The target is a DWNN domain-containing protein from Bilateria, possibly a single domain of it.

Target sequence: MSVHYKFKSALEYDTVTFDGLHISVKDLKNAIIQQKRIGKSTDFDLQVTNAQTKEVYEDENTLISKNASLLIARIPIIPQKNKSWEGYGGDNTPPTKLDEGGP

Starting nanobody, numbered sequentially along the chain: DVQLVESGGGLVQAGGSLGLSCAASGTLGRLYAMGWYRQAPGKQREMVATSLRGGITVYADSAKGRFTISRDNAKNTVYLQMNSLKPEDTAVYYCNYKEGEDYVDYNDYWGQGTQVTVSS

Modelled complex:
Amino acid sequence: MSVHYKFKSALEYDTVTFDGLHISVKDLKNAIIQQKRIGKSTDFDLQVTNAQTKEVYEDENTLISKNASLLIARIPIIPQKNKSWEGYGGDNTPPTKLDEGGP
Amino acid sequence: DVQLVESGGGLVQAGGSLGLSCAASGTLGRLYAMGWYRQAPGKQREMVATSLRGGITVYADSAKGRFTISRDNAKNTVYLQMNSLKPEDTAVYYCNYKEGEDYVDYNDYWGQGTQVTVSS
């Protein structure tokens, strides 16, 4: 099954394909991020709006039915992730000295 | 710790086909996405195909219609079937496991890479 989405500045809709009759708002945003090759979250989130009803989907767990047409906008994120992070984080991002590229 | 073991790379003639597989093992947390990236000499690493929960698949424009990603959740394994290969597909192909909740909160794990070479 599929839904169709468009960024406000885009000329044409793109498609996300999924199993079953519905896709959650969260899963839709994840798919758009991957499809548009957007990296890990930077300074924005995605706002998902139904193109016909103009409903803004505020709850990420909301299910969107197949064949929906959606408008996507980037909205600013207030930078709150770095309060005590300091950039080391324990994440799996290797330091520069580990850029050996998998020999 | 997530460990990724890739296989299936090699040399193939233009127009040919090649199948890649990647098995994830270790302490596997919540899967956000699992898929394939590639890096050609002198170029940035780029997404080729990604499998997300719910049977959601996404492809780079260069892969659409030629490549098919699939995933076996019981084996924690992702596959990439590459058909109609072109010399431009020549690259090191990396398996990627994104452990986390969503595009805001995940950690990347990468395989060692497998060389795919398409001769004309």

All structures and binding effects described here were computed, and none has been tested by experiment.

The first variant combined Gly54Leu in CDR2 with Tyr103His in CDR3, which were predicted to make the nanobody a tighter binder. The starting design had no reliably modeled placement on the target. Now Leu54 lay against target Ile23 and Asp27 and formed a main-chain hydrogen bond with Asp19, while His103 hydrogen-bonded to target Asn30 and touched Ile33. Leucine offers nonpolar surface that glycine lacks, but neither mutation could be credited separately. Both entered the baseline, the best design so far.

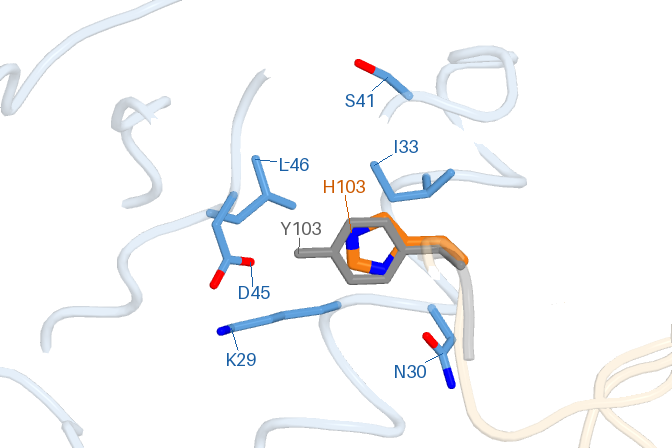
Tyr103His is shown near target Lys29, Asn30, Ile33 and Asp45, with the old side chain gray, the new one orange and target residues blue. Here and below, any dashes link polar atoms that lie close in one sampled model; the text counts only contacts that most of the models share.

Once Val58His was introduced into CDR2, the predicted interaction weakened sharply. Val58 had rested against target Gln34 and Gln35, and with histidine there the binder could no longer be placed with confidence. A larger, more polar ring may fit poorly where a compact branched side chain sat. Val58 stayed.

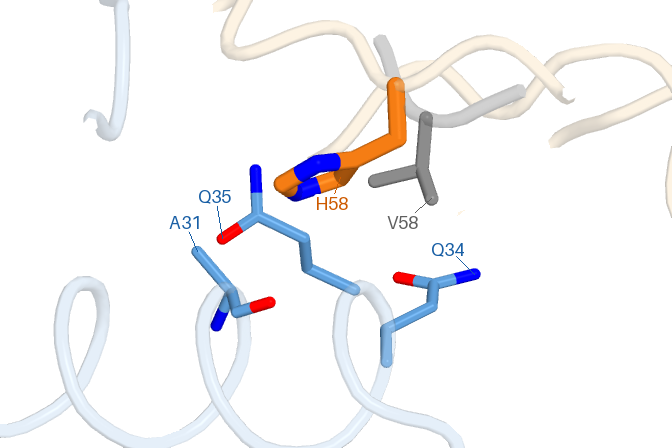
Val58His is shown with target Ala31, Gln34 and Gln35.

The Asp102Tyr variant, altered in CDR3, was expected to bind more strongly than the baseline. Asp102 had touched target Lys26, but its negative charge lay close to that of target Glu60. Tyr102 hydrogen-bonded to target Lys29, Asp45 and Glu60 and lay against Lys29, Asn30 and Glu60. The gain probably came from removing repulsion and adding a neutral ring whose hydroxyl can both donate and accept hydrogen bonds. Tyr102 was carried forward.

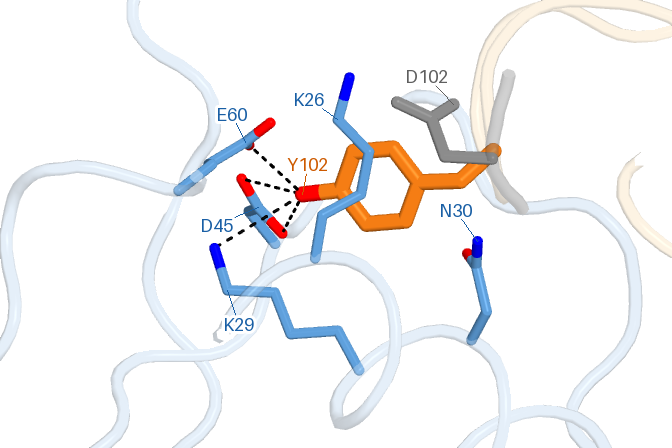
Asp102Tyr is shown with target Lys26, Lys29, Asn30, Asp45 and Glu60.

For Leu52Phe with Ile56Val, both in CDR2, the computed result was a large loss of binding. Leu52 had contacted target Asn30 and Gln34, and Ile56 had covered a nonpolar patch formed by target Val16, Phe18 and Ala31. The variant had no dependable docking position. Added bulk at 52 or reduced reach at 56 could have been responsible, and both mutations were dropped.

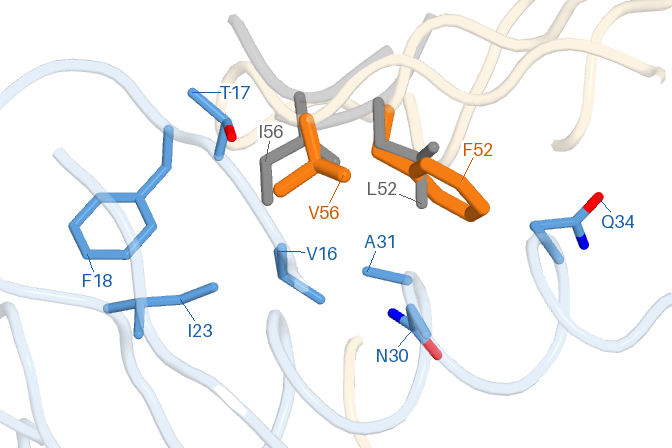
Leu52Phe and Ile56Val are laid onto the earlier design's pose, with target Val16, Phe18, Asn30, Ala31 and Gln34.

In a word or two, the prediction for Tyr106Thr in CDR3 was much worse. Tyr106 had lain against target Lys40 and hydrogen-bonded to it through the main chain. With threonine, the modeled complex became uncertain. An aromatic ring can offer a broad surface to the long carbon chain of lysine, and threonine was presumably too short to do so. Tyr106 was retained.

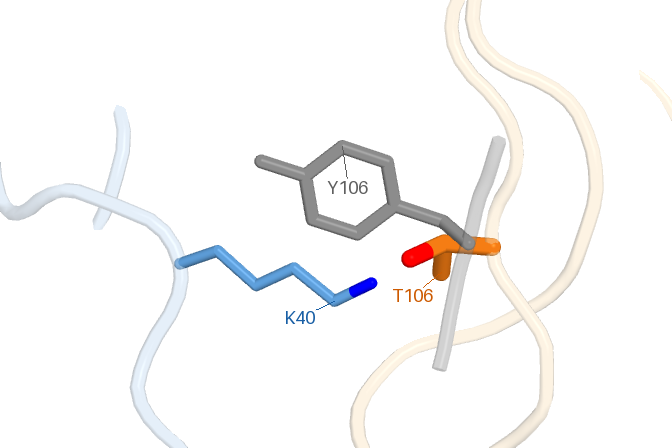
Tyr106Thr is laid onto the earlier design's pose beside target Lys40.

Leu54Gly in CDR2, together with Val104Ile in CDR3, was predicted to make the binder far looser than the baseline. Glycine removed the side chain that had met target Ile23 and Asp27, whereas Val104 had only grazed target Thr42, Phe44 and Ile77. No trustworthy arrangement of the complex emerged. Losing the leucine was a plausible cause, although the isoleucine may have contributed. Neither change was kept.

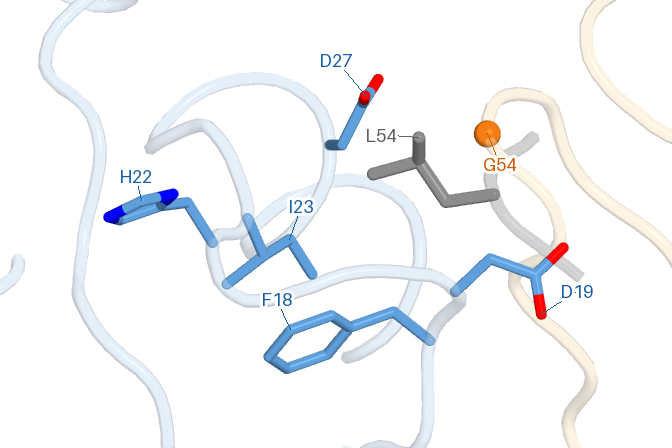
Leu54Gly is shown with target Phe18, Asp19, Ile23 and Asp27.

With Val58Thr and Tyr59Glu introduced into CDR2, the modeled interaction weakened greatly. Threonine resembles valine in shape but would bring a hydroxyl to the surface facing target Gln34 and Gln35. Tyr59 had only brushed target Arg37, and although glutamate might in principle pair with arginine, the variant's position was too uncertain to show any such pairing. The two effects could not be separated, and the baseline stood.

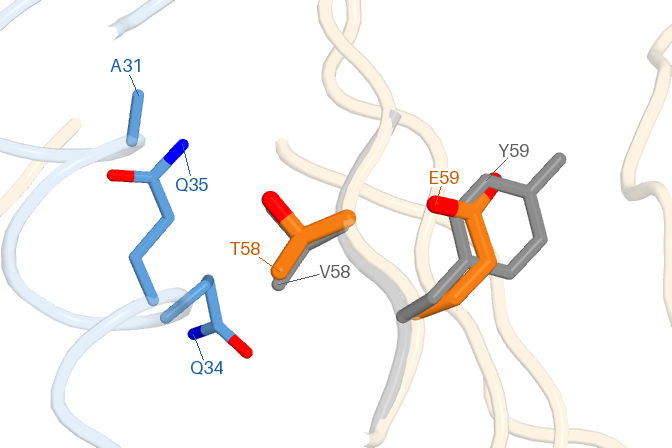
Val58Thr and Tyr59Glu are laid onto the earlier design's pose, with target Ala31, Gln34 and Gln35.

The variant carrying His103Tyr and Val104Leu in CDR3 showed stronger predicted binding than the baseline. By this stage, His103 touched target Ile33 and hydrogen-bonded to Asp45. Tyr103 kept those contacts, extended to target Lys29, Thr42 and Asp45 with its side chain, and added hydrogen bonds to Asn30 and the main chain of Leu46. Leu104 settled against target Asp45 and Ile77, where valine had made only glancing contact, and binder Leu52 gained contact with target Ala31.

Both longer side chains appeared to fill the site better, though their shares of the gain were unknown. Both joined the baseline. This restored the original Tyr103, suggesting that histidine had not been essential to the first improvement.

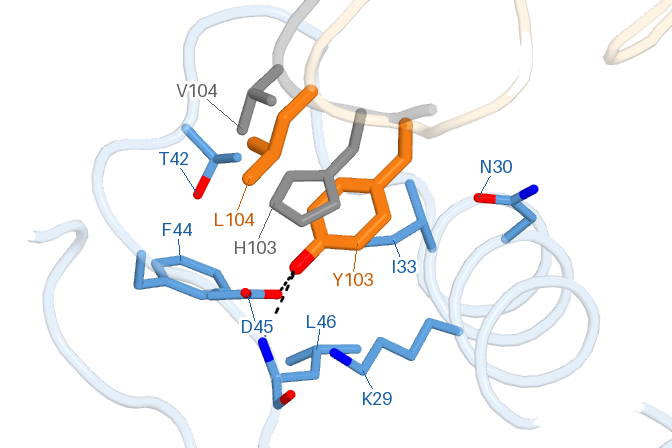
His103Tyr and Val104Leu are shown with target Lys29, Ile33, Thr42, Phe44, Asp45 and Leu46.

When Gly55His in CDR2 was paired with Tyr102Arg in CDR3, the predicted result was a loss of binding relative to the baseline. Gly55 had skimmed target Thr17 and Asp19, and His55 now hydrogen-bonded to Asp19. Arg102 formed a salt bridge with target Glu60 but gave up the tyrosine's wider contacts with Lys26, Lys29 and Asp45. Binder Asp108 gained a salt bridge to target Lys40, while binder Glu101 lost its salt bridge to Lys26 and its hydrogen bond to Asn30. The new charge pairs apparently did not repay the losses, though neither mutation was tested alone. Both were discarded.

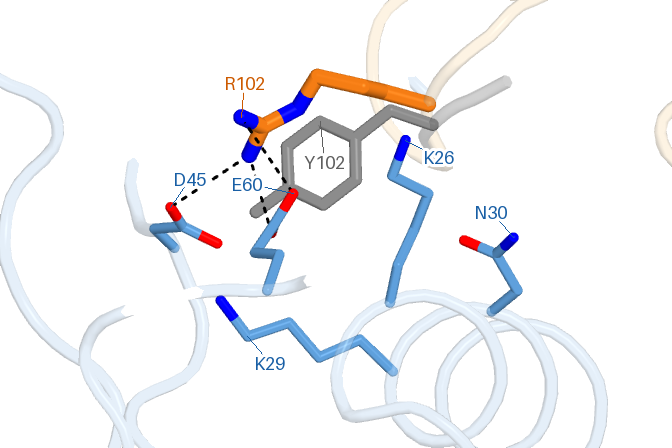
Tyr102Arg is shown with target Lys26, Lys29, Asp45 and Glu60.

The computed verdict on Leu54Gly in CDR2 with Leu104Ile in CDR3 was much worse. Gly54 preserved the main-chain hydrogen bond to target Asp19 but lost contact with Ile23 and Asp27. Ile104 still reached target Ile77, exchanging Asp45 for Thr42, and binder Leu52 lost target Ala31. The Asp19 bond thus seemed insufficient by itself, although the altered branching at 104 may also have mattered. Both leucines stayed.

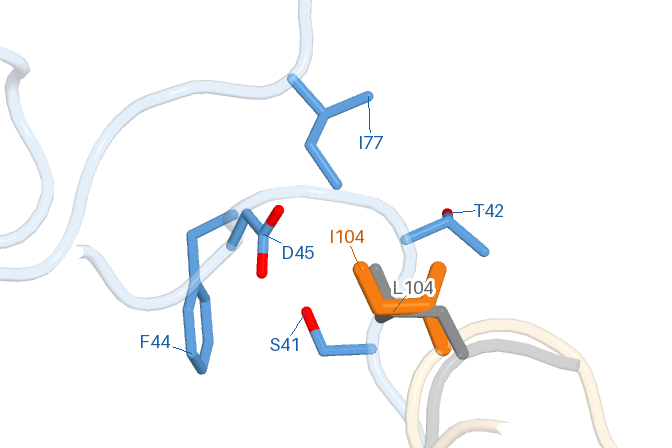
Leu104Ile is shown with target Thr42, Phe44, Asp45 and Ile77.

Leu52Phe, this time alone, was predicted to make the nanobody a much looser binder. Leu52 had nestled against Asn30, Ala31 and Gln34 on a target helix, and phenylalanine left the binder without a credible placement. The rigid ring was probably too bulky for that space. This mutation could therefore have accounted for the earlier loss with Ile56Val, leaving the effect of valine unknown. Leu52 was kept.

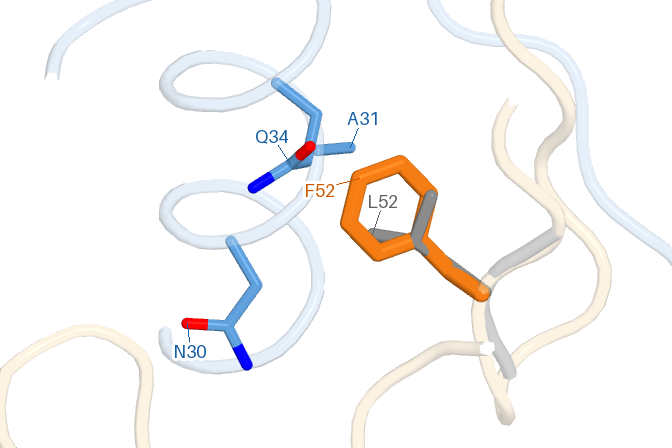
Leu52Phe is laid onto the earlier design's pose, with target Asn30, Ala31 and Gln34.

Once Thr50Tyr and Leu54His were introduced into CDR2, the predicted interaction became far weaker. Tyr50 touched target Gln34, as threonine had. His54 hydrogen-bonded to target Asp27 but lost Ile23 and the main-chain bond to Asp19. Binder Ile56 shifted from target Val16 toward Ile23 and Asp27, binder Tyr32 lost its hydrogen bond to Gln34, and binder Arg53 lost its salt bridge to Asp27. Either larger ring could have unsettled the loop, and neither was carried forward.

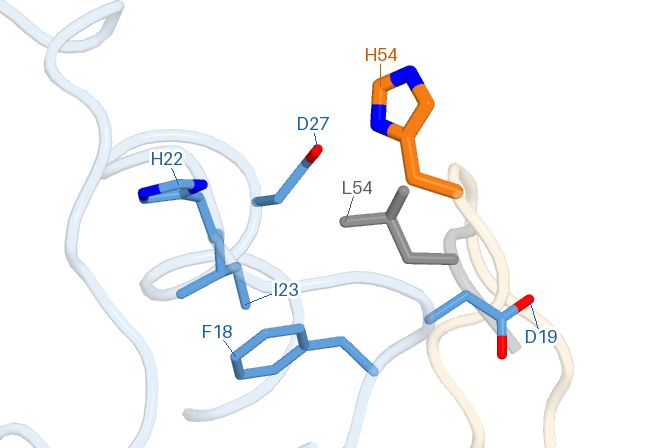
Leu54His is shown with target Phe18, Asp19, Ile23 and Asp27.

The Leu54Tyr variant was expected to bind much more weakly than the baseline. Tyr54 maintained the main-chain bond to target Asp19 and the contact with Asp27, but no longer met Ile23, which binder Ile56 touched instead. Binder Met47 and Thr50 lost their contacts with target Arg37 and Gln34, respectively. Glycine, histidine and tyrosine at 54 had all missed Ile23, suggesting that this position needed leucine's aliphatic shape more than sheer size. Leu54 remained.

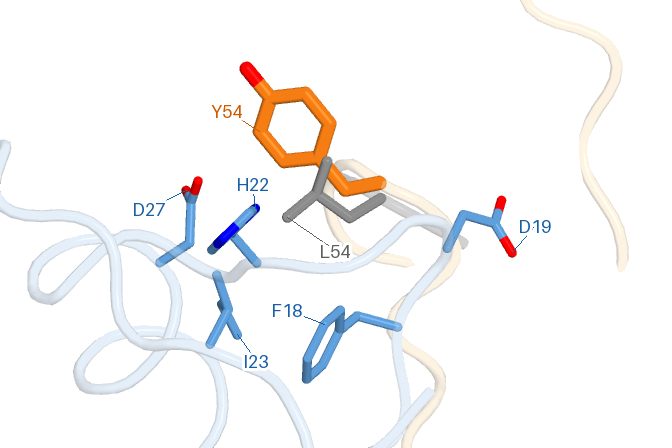
Leu54Tyr is shown with target Phe18, Asp19, Ile23 and Asp27.

For Val58Phe in CDR2 with Asp108Thr in CDR3, modeling gave a large loss of binding. Val58 had sat against target Gln34 and Gln35, while Asp108 had only a marginal contact with target Lys40. The variant could not be positioned reliably. Crowding by a ring at 58 would agree with the histidine result, but removing a negative charge near Lys40 might also have hurt. The baseline was unchanged.

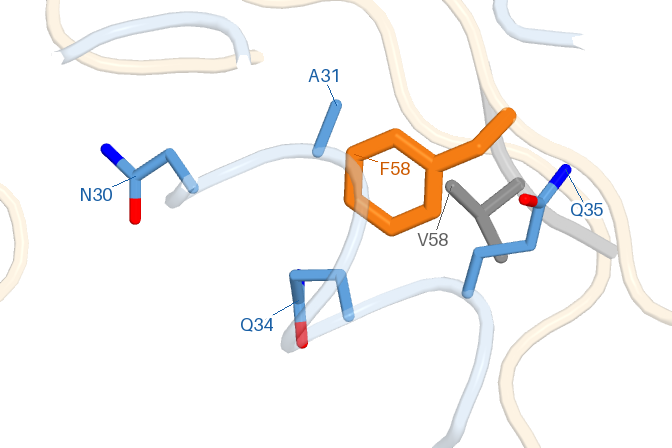
Val58Phe is shown with target Asn30, Ala31, Gln34 and Gln35.

The prediction for Tyr102Asp, a return to the starting residue, was simple to sum up: far worse. The tyrosine's hydrogen bonds to target Lys29, Asp45 and Glu60 disappeared, and a negative charge again sat near Glu60. Binder Leu52, Glu101 and Leu104 also lost contacts with target Ala31, Asn30 and Asp45, respectively. This reversal supported the idea that tyrosine both avoided repulsion and steadied its neighbors. Tyr102 was retained.

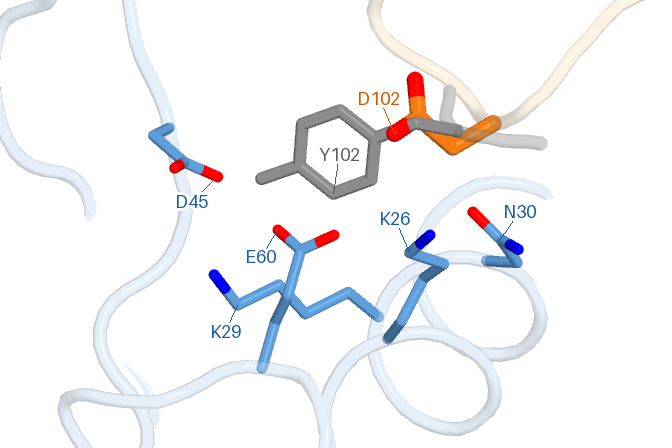
Tyr102Asp is shown with target Lys26, Lys29, Asp45 and Glu60.

Arg30Asn in the binder's CDR1 was predicted to make it a tighter binder than the baseline. Neither side chain had a lasting contact with the target. Elsewhere, binder Thr50 gained a hydrogen bond to target Gln34 as binder Tyr32 lost one, Leu52 lost contact with the target's Asn30, and binder Arg53 lost its salt bridge to target Asp27. These contacts did not explain the gain. The mutation was kept.

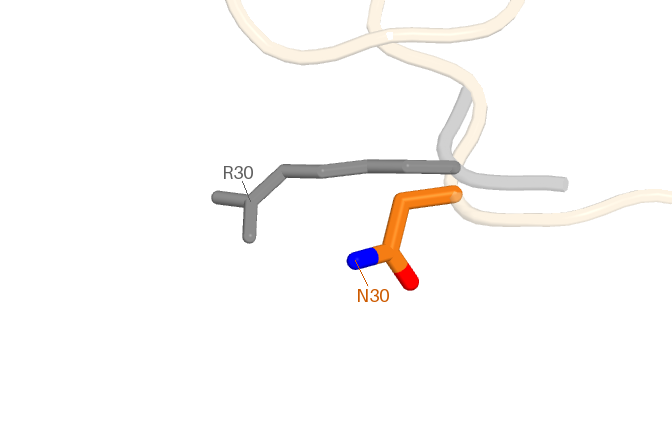
Arg30Asn in the binder is shown, with no target residue close enough to be drawn.

That variant was the best overall, with a confidently modeled interface and much stronger predicted binding than the start. It carried Arg30Asn, Gly54Leu, Asp102Tyr and Val104Leu.

Final nanobody: DVQLVESGGGLVQAGGSLGLSCAASGTLGNLYAMGWYRQAPGKQREMVATSLRLGITVYADSAKGRFTISRDNAKNTVYLQMNSLKPEDTAVYYCNYKEGEYYLDYNDYWGQGTQVTVSS

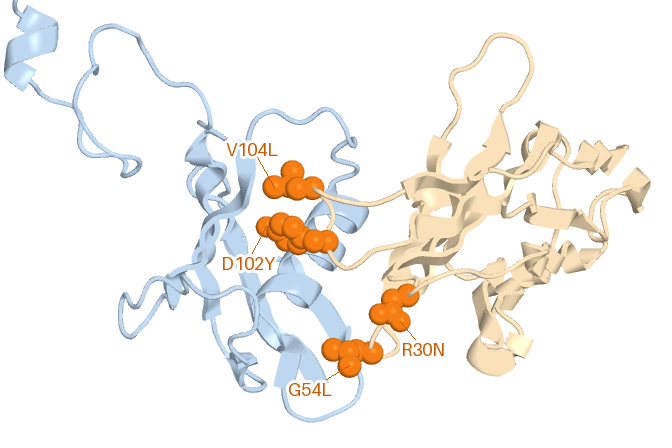
The whole final complex is shown with the target pale blue, the binder pale orange and side chains that differ from the start as orange spheres.

Against this target, the predictions favored an interface carried by CDR2 and CDR3. In CDR2 they favored aliphatic side chains of moderate size: Leu52 against target Ala31 and Gln34, Leu54 against Ile23 and Asp27 with its main chain bonded to Asp19, and Val58 against Gln34 and Gln35. Ile56 covered target Val16, Phe18 and Ala31, though it was never changed alone.

In CDR3 they favored tyrosines, which combine broad contact with hydrogen bonding: Tyr102 among target Lys29, Asp45 and Glu60, Tyr103 by Ile33, Asp45 and Leu46, and Tyr106 along Lys40. Leu104 against target Ile77 was also preferred, with the evidence for 103 and 104 coming only from paired mutations. Outside the contact surface, asparagine was favored over arginine at binder position 30.

The predictions argued against rings at binder positions 52, 54 and 58, a negative charge at 102 and a short side chain at 106. Less conclusively, they disfavored glycine at 54 and giving up well-fitted contacts for an isolated hydrogen bond or salt bridge.